# Fitting a nanobody to a DUF2000 protein

A surface that mixes hydrocarbon with charge poses a double problem: a binder must cover the nonpolar groups while leaving the polar ones either water or a partner. This site on a DUF2000 family protein from Providencia huaxiensis is such a surface. Nothing here was measured, and both the structures and the outcomes are computed predictions.

Target sequence: MIFNPAEHRCAIVVNQDLSNGLVMNAASVIGVSLGNKVNNIVGEDLNSTDNINYPGVIYVPLPILKSPEQYIKEIEVAALKVNEIYVIPFRVC

Starting nanobody: QVQLQESGGGLVQPGGSLRLSCAASGSVSSILLEGWYRQPPGKQREWVATILFNGLPAYADSVKGRFAISRDNAKNTVYLQMNDLKPEDTAVYYCNAQSAYGESWGQGTQVTVSS

Co-folded model of the target and the binder:
Amino acid sequence: MIFNPAEHRCAIVVNQDLSNGLVMNAASVIGVSLGNKVNNIVGEDLNSTDNINYPGVIYVPLPILKSPEQYIKEIEVAALKVNEIYVIPFRVC
Amino acid sequence: QVQLQESGGGLVQPGGSLRLSCAASGSVSSILLEGWYRQPPGKQREWVATILFNGLPAYADSVKGRFAISRDNAKNTVYLQMNDLKPEDTAVYYCNAQSAYGESWGQGTQVTVSS
């Protein structure tokens, strides 16, 4: 998939009952998959005047939203039925 | 910053209908998820329905088939159409919006279903 900021938006939805450590881990894992599977979502590298290279990062907002687990299950199934949505599911078992 | 204002609550007979409205103002273009929760008398607040920014809805099992959530993007307003109301639907209904900047709640609107 090729990301287009004029046409696409992204967000991470997590179970509201997870501990902060689990939320951070889930968001990190989803973010790695997002950067690998979605082209054009990571920006250019930056080079400082001191010749230090800073690798590019995501250049659009990636908000983390909280939700009841029931909602996540419902919306995940519904989103898979819509061709315009790219879904990266992640389960903490 | 997003501000939310609910309206449309009231007293209704069992089997009746009401439509709740939640008007959003402020940073409305940043809103990603909107939804309705309710707090029945003496109980904890519970999830009712949610709508994603692309219009995709989800519902709690207790209201599925009777309630419908929708959004009018031109008015920045989310609706909850409540049909076939039952006494157990009596609660204060709150709207919720989530964005990159955080979460906002309305002040709530009372729905009372009584014969």

The target presented L65 and K66 on a strand, Y71, E74 and I75 on a helix, and R9 and P63 in loops. The nanobody met them with its three complementarity-determining regions (CDRs) and part of its framework. Each step edited the running best, initially the starting design, and only improvements were carried forward.

## Step 1: F53V

Binder F53, in CDR2, rested against target R9 and was changed to valine. The variant was predicted to bind less strongly than the running best and was dropped. No reliable binding geometry emerged, but a small branched side chain probably could not replace a flat ring against arginine.

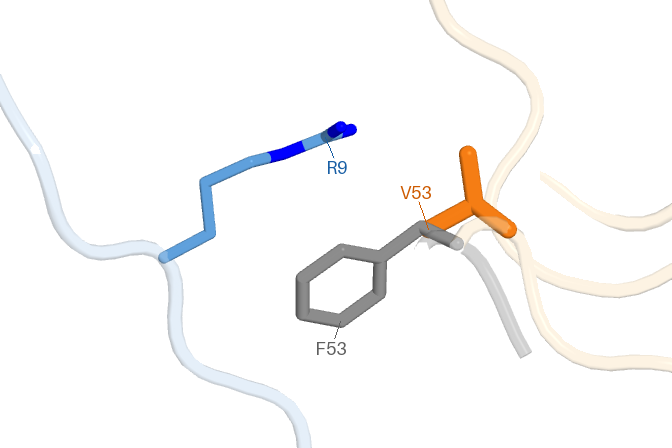
F53V beside target R9, with the old side chain gray, the new one orange and the target's residues blue. The close-ups each come from a single predicted structure, whose polar contacts are dashed; some don't hold up in repeat predictions, and the text doesn't count them.

## Step 2: T50F

Binder T50, in CDR2, touched target Y71 and became phenylalanine. With T50F, the modelled complex stayed about as stable as before, so threonine remained. The ring reached target P68 as well as Y71, while binder A100 lost target P63. The gain and loss may have offset each other.

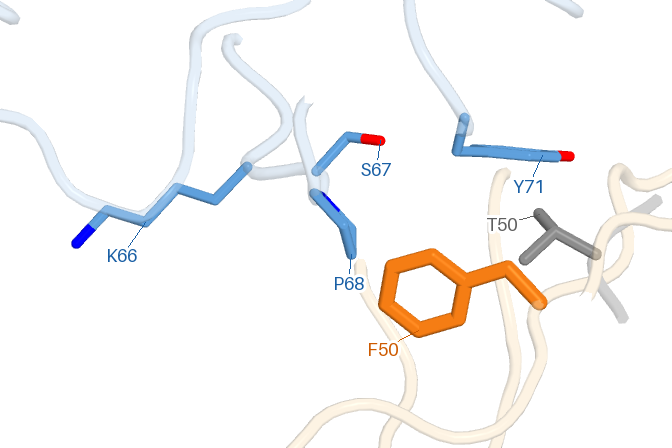
T50F with target K66, S67, P68 and Y71.

## Step 3: L33I

Binder L33, in CDR1, lay against target L65 and Y71, spanning strand and helix. Its change to isoleucine was predicted to be affinity-reducing and was discarded. The variant could not be placed with confidence. Since the two residues are isomers, shape probably mattered here beyond hydrophobicity.

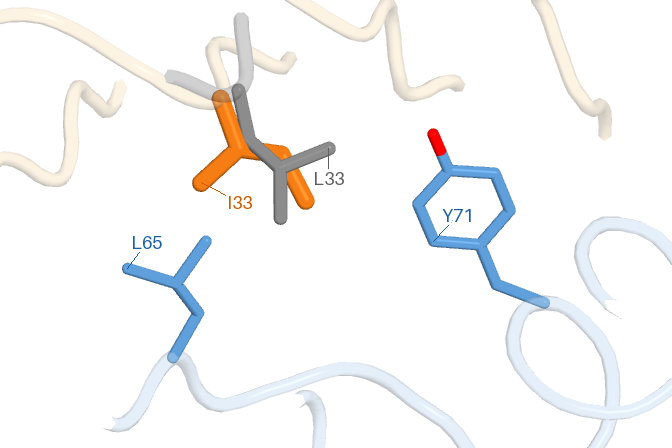
L33I with target L65 and Y71.

## Step 4: E103K

This edit reversed the charge of binder E103, a CDR3 residue that grazed target K66. It seemed to leave predicted affinity about where it was, and was not kept. Lysine brushed target Q16 and K66, and binder A100 lost target P63. The position was probably too peripheral for its charge to matter much.

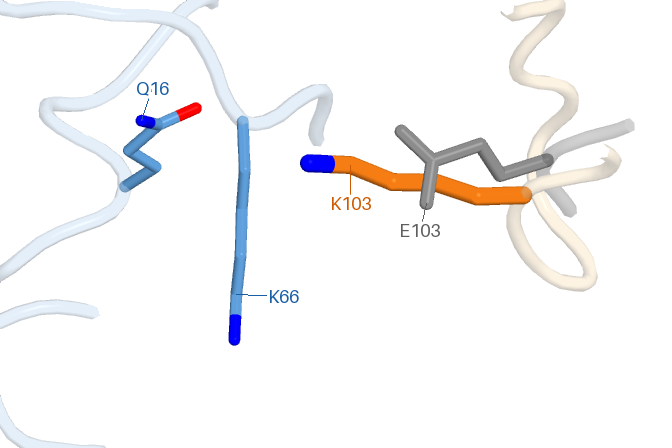
E103K with target Q16 and K66.

## Step 5: T50A

Binder T50, against target Y71, was trimmed to alanine. The swap was predicted to leave an about equally good binder, so threonine stayed. Alanine still met Y71, suggesting that the threonine hydroxyl was dispensable.

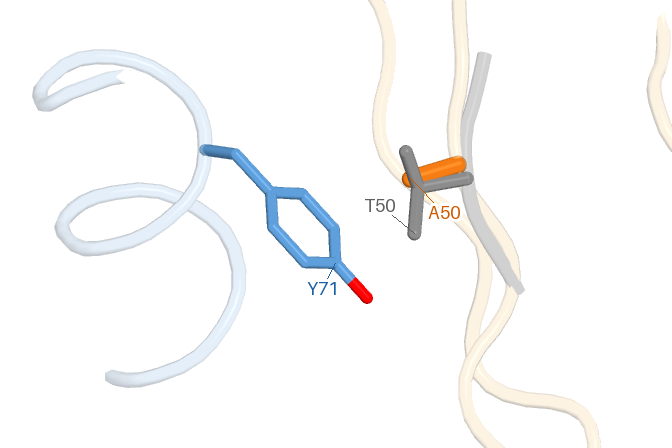
T50A with target Y71.

## Step 6: F53W and Y59K

Two CDR2 residues changed together: F53, against target R9, became tryptophan, and Y59, in marginal contact with target E74, became lysine. The predicted call was better, and the pair entered the running best.

The larger ring covered target R9 and A11, and binder K59 made a backbone hydrogen bond to target Q70. Binder L56 lost target A78, and binder Q98 lost target L65. Either new interaction could have helped, so neither edit alone could take the credit.

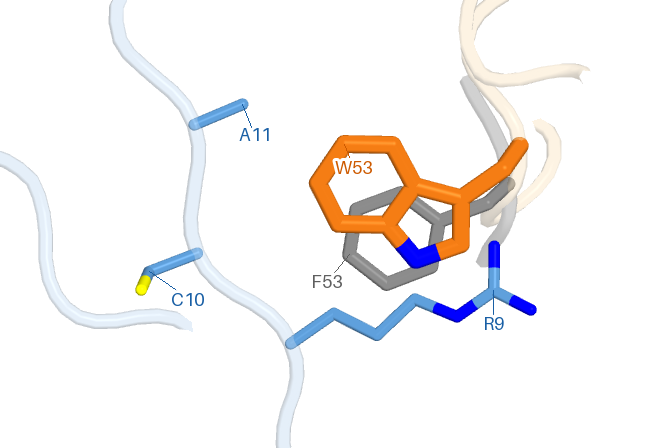
F53W with target R9, C10 and A11.

## Step 7: L32Y and W53L

Binder L32, in CDR1 against target P63 and L65, became tyrosine, while binder W53, over target R9 and A11, became leucine. The variant was predicted to bind far less strongly than the running best and was dropped. It had no dependable placement. Crowding by tyrosine, loss of the ring at 53, or both could have been responsible.

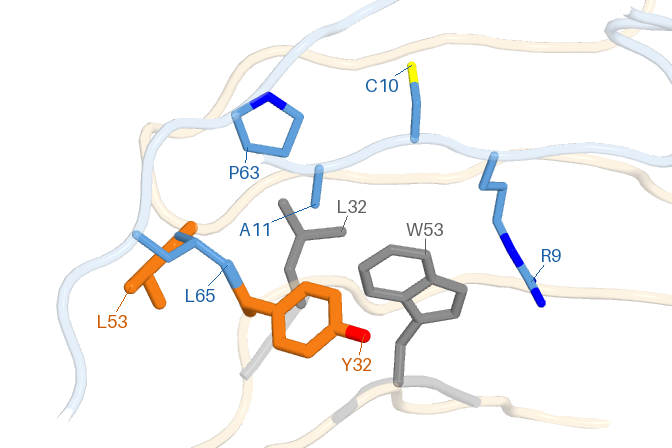
L32Y and W53L with target R9, C10, A11, P63 and L65.

## Step 8: P57L

Binder P57, in CDR2, only skimmed target Y71 and I75 and was changed to leucine. Owing to P57L, the modelled complex strengthened greatly, and this became the running best.

Leucine touched the same residues just as lightly, so its own contacts did not explain the gain. Its neighbour, binder L56, did gain contact with target I75. Proline restricts the backbone, and removing it may have let the loop settle against the helix.

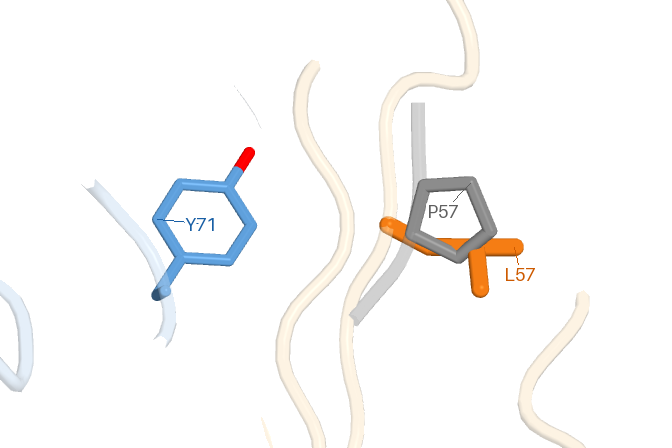
P57L with target Y71.

## Step 9: W53F

Binder W53, by now covering target R9, C10 and A11, was returned to phenylalanine. The prediction classed this as roughly affinity-neutral, and tryptophan stayed. Phenylalanine held only R9, and binder A100 lost target P63. An aromatic face against the arginine apparently supplied most of what this position offered.

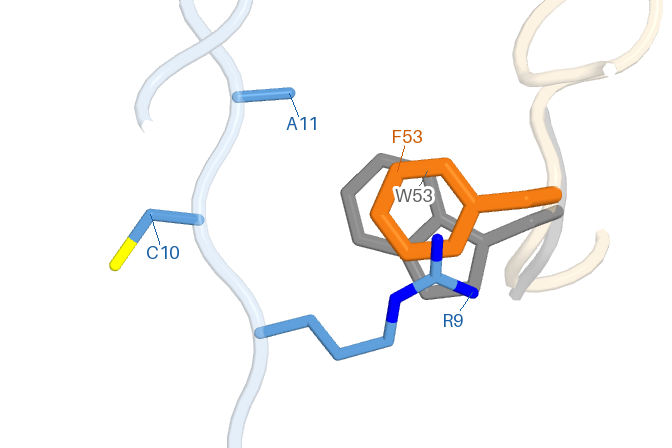
W53F with target R9, C10 and A11.

## Step 10: L33F

Binder L33, against target L65 and Y71, was enlarged to phenylalanine. This appeared to leave predicted affinity far lower, and leucine was retained. The ring kept both contacts and added target S67, but binder L52 lost a backbone hydrogen bond to target Y71. The extra bulk may have displaced CDR2.

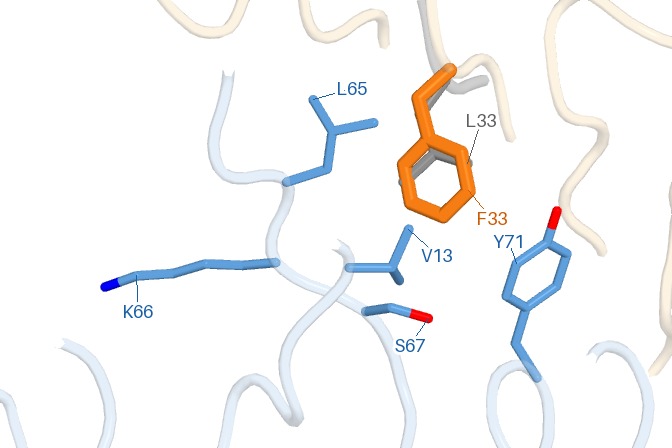
L33F with target V13, L65, K66, S67 and Y71.

## Step 11: L56R

Binder L56, in CDR2, lay against target I75, A78 and A79 and made a backbone hydrogen bond to target Y71. Swapping in arginine was predicted to leave a much weaker binder, and the edit was rejected. No trustworthy arrangement resulted. This nonpolar patch probably offered little compensation for stripping water from a charge.

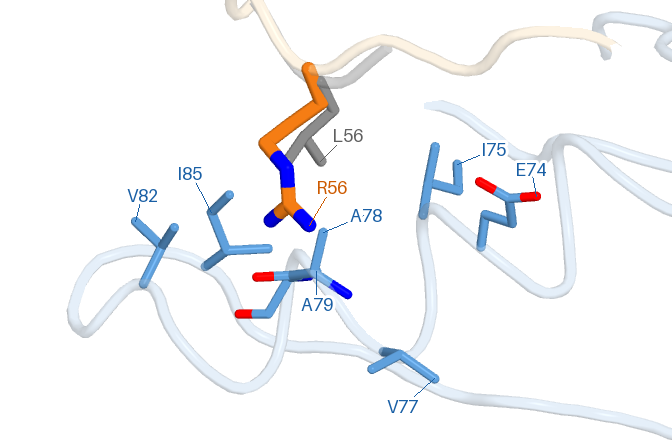
L56R laid onto the earlier design's pose, near target E74, I75, A78, A79 and I85.

## Step 12: L32D

Binder L32, touching target P63 and L65, became aspartate. The prediction came out better, and L32D joined the running best.

Aspartate preserved both contacts and formed a salt bridge with target R9, while binder I31 gained a backbone hydrogen bond to that arginine. The position bordered both nonpolar surface and a positive charge, and a short acidic side chain could apparently serve both.

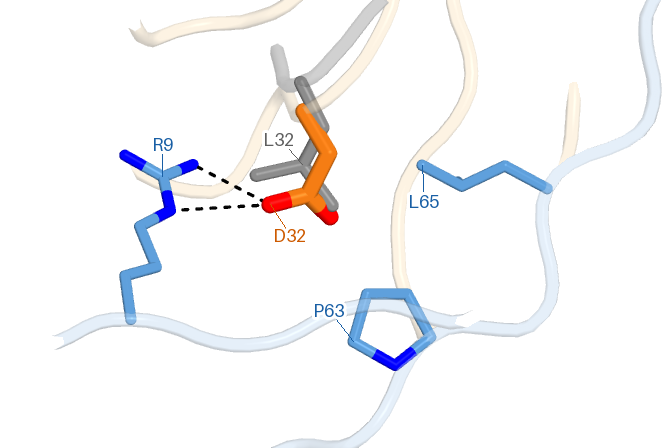
L32D with target R9, P63 and L65.

## Step 13: W53L

Binder W53, over target R9, C10 and A11, became leucine, this time alone. The variant seemed, in the model, to bind less strongly than the running best and was dropped. Leucine touched only R9. Phenylalanine had done the same without penalty, so the missing aromatic face was a likelier cause than the shorter reach.

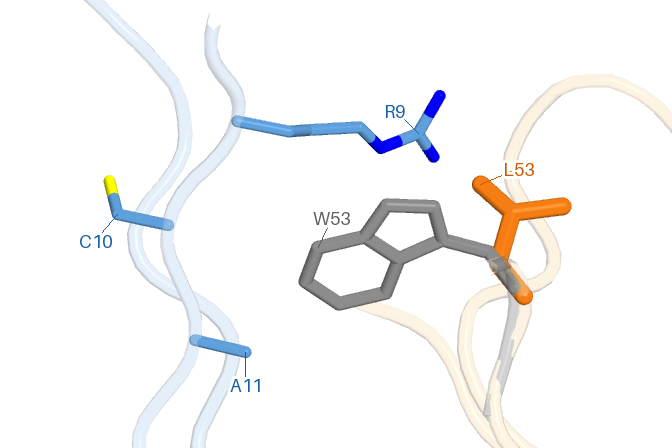
W53L with target R9, C10 and A11.

## Step 14: L33W

Binder L33, still against target L65 and Y71, became tryptophan. Owing to this edit, the modelled complex weakened greatly, and leucine stayed.

Tryptophan added target V13, K66 and S67. However, binder W53 lost target C10, binder L56 lost target I75, and binder K59 lost its hydrogen bond to target Q70. As with phenylalanine, a large ring seemed to gain local contacts at the expense of CDR2.

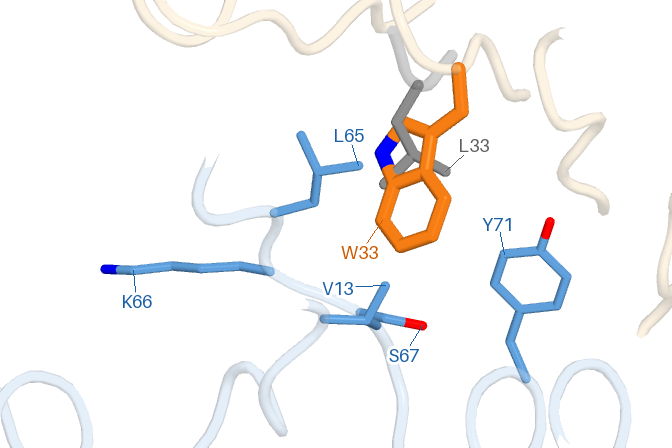
L33W with target V13, L65, K66, S67 and Y71.

## Step 15: L56T

Binder L56, now touching target I75 and hydrogen-bonded through the backbone to target Y71, became threonine. The mutant was predicted to be strongly affinity-reducing and was discarded. Both interactions survived, so they did not explain the loss. A shorter, more polar side chain may have covered the helix less well.

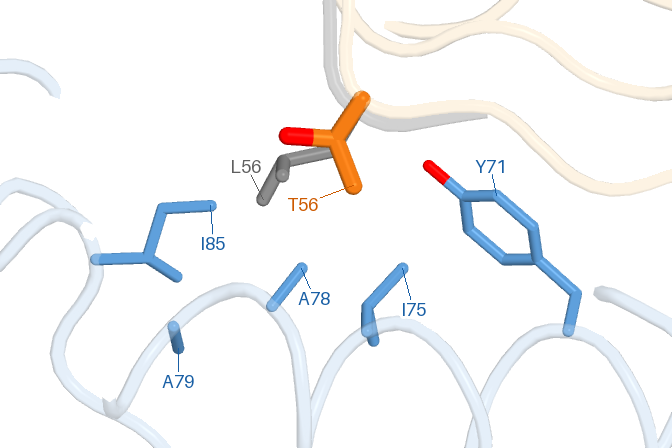
L56T with target Y71, I75, A78, A79 and I85.

## Step 16: L56Q

The same binder leucine, beside target Y71 and I75, became glutamine. This seemed to leave computed affinity lower, and leucine was retained. Again both interactions persisted. Together with arginine and threonine, the result suggested a preference for hydrocarbon here.

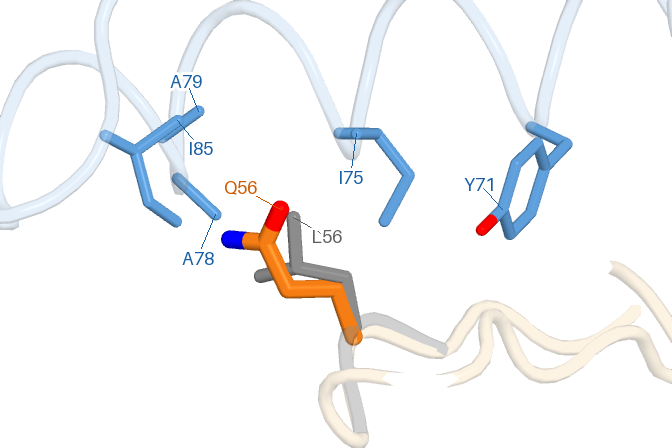
L56Q with target Y71, I75, A78, A79 and I85.

## Step 17: K59S

Binder K59 made a backbone hydrogen bond to target Q70. Swapping in serine was predicted to leave a comparably good binder, so lysine stayed. Serine kept the bond, suggesting that lysine's length and charge contributed little.

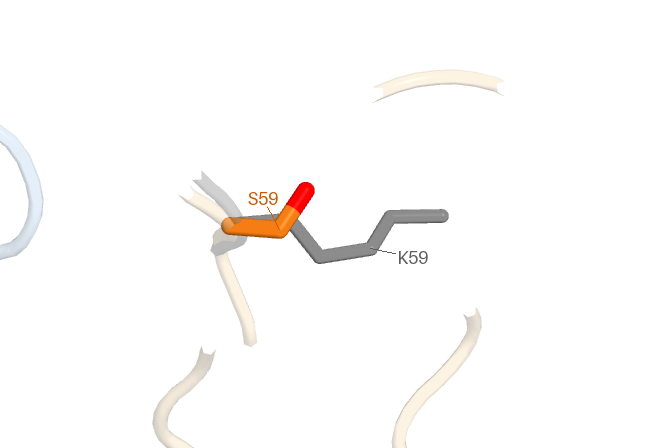
K59S, with no target residue near enough to be drawn.

## Step 18: T50V

Binder T50, against target Y71, became valine, exchanging a hydroxyl for a methyl group. The predicted call was worse, and the edit was dropped.

Valine touched target P68 and Y71, but binder W47 lost Y71 and binder K59 lost its bond to target Q70. Alanine and phenylalanine had been tolerated in the starting design, so these disturbances were a likelier cause than the missing hydroxyl.

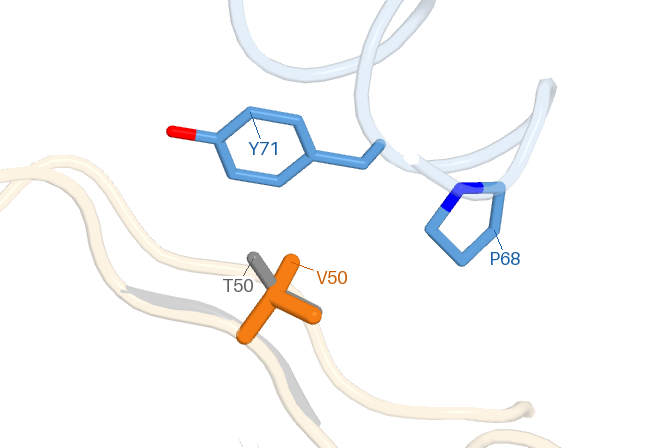
T50V with target P68 and Y71.

## Step 19: L52V and S99R

Binder L52, in CDR2, grazed target L65 and Y71 and became valine. Binder S99, in CDR3, brushed target P63 and L65 and became arginine. The variant was predicted to bind far less strongly than the running best and was rejected.

Valine kept only a light touch on Y71, arginine made the same faint contacts as serine, and binder L33 lost target Y71. Reduced support for L33 or a charge beside nonpolar surface could have contributed, but the edits were not tested separately.

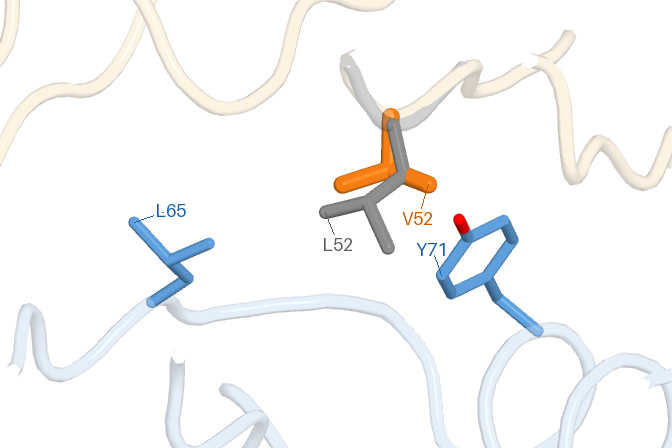
L52V with target L65 and Y71.

## The final design: L32D, F53W, P57L and Y59K

The overall best was the design from step 12, predicted to bind far better than the start and modelled with a confident interface.

Final sequence: QVQLQESGGGLVQPGGSLRLSCAASGSVSSIDLEGWYRQPPGKQREWVATILWNGLLAKADSVKGRFAISRDNAKNTVYLQMNDLKPEDTAVYYCNAQSAYGESWGQGTQVTVSS

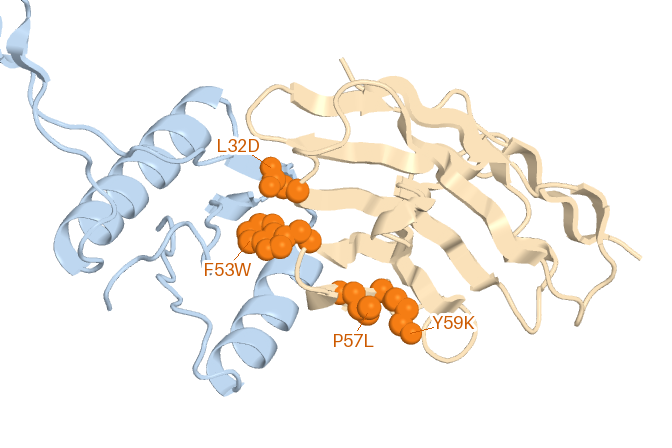
The final complex, with the target pale blue, the binder pale orange and side chains that differ from the start as orange spheres.

## What this target wants from a binder

Around target R9, the predictions favored aspartate at binder position 32 and an aromatic ring, tryptophan or phenylalanine, at 53. On the nonpolar surface they favored leucine at 33, against target L65 and Y71, and at 56, against target I75. Leucine was strongly preferred to proline at 57, perhaps through loop conformation.

Other binder contacts were present but never edited: framework W47 lay against target P68, Q70 and Y71, framework K64 formed a salt bridge with target E74, and Q98 in CDR3 hydrogen-bonded to the backbone of target K66. Binder position 59 tolerated serine, 103 tolerated lysine, and 50 tolerated alanine or phenylalanine.

The predictions disfavored isoleucine or large rings at 33, aliphatic residues at 53, polar or charged residues at 56, valine at 50, and L52V combined with S99R. Above all, they favored side chains that fitted their own patch without pulling neighbouring residues off the target.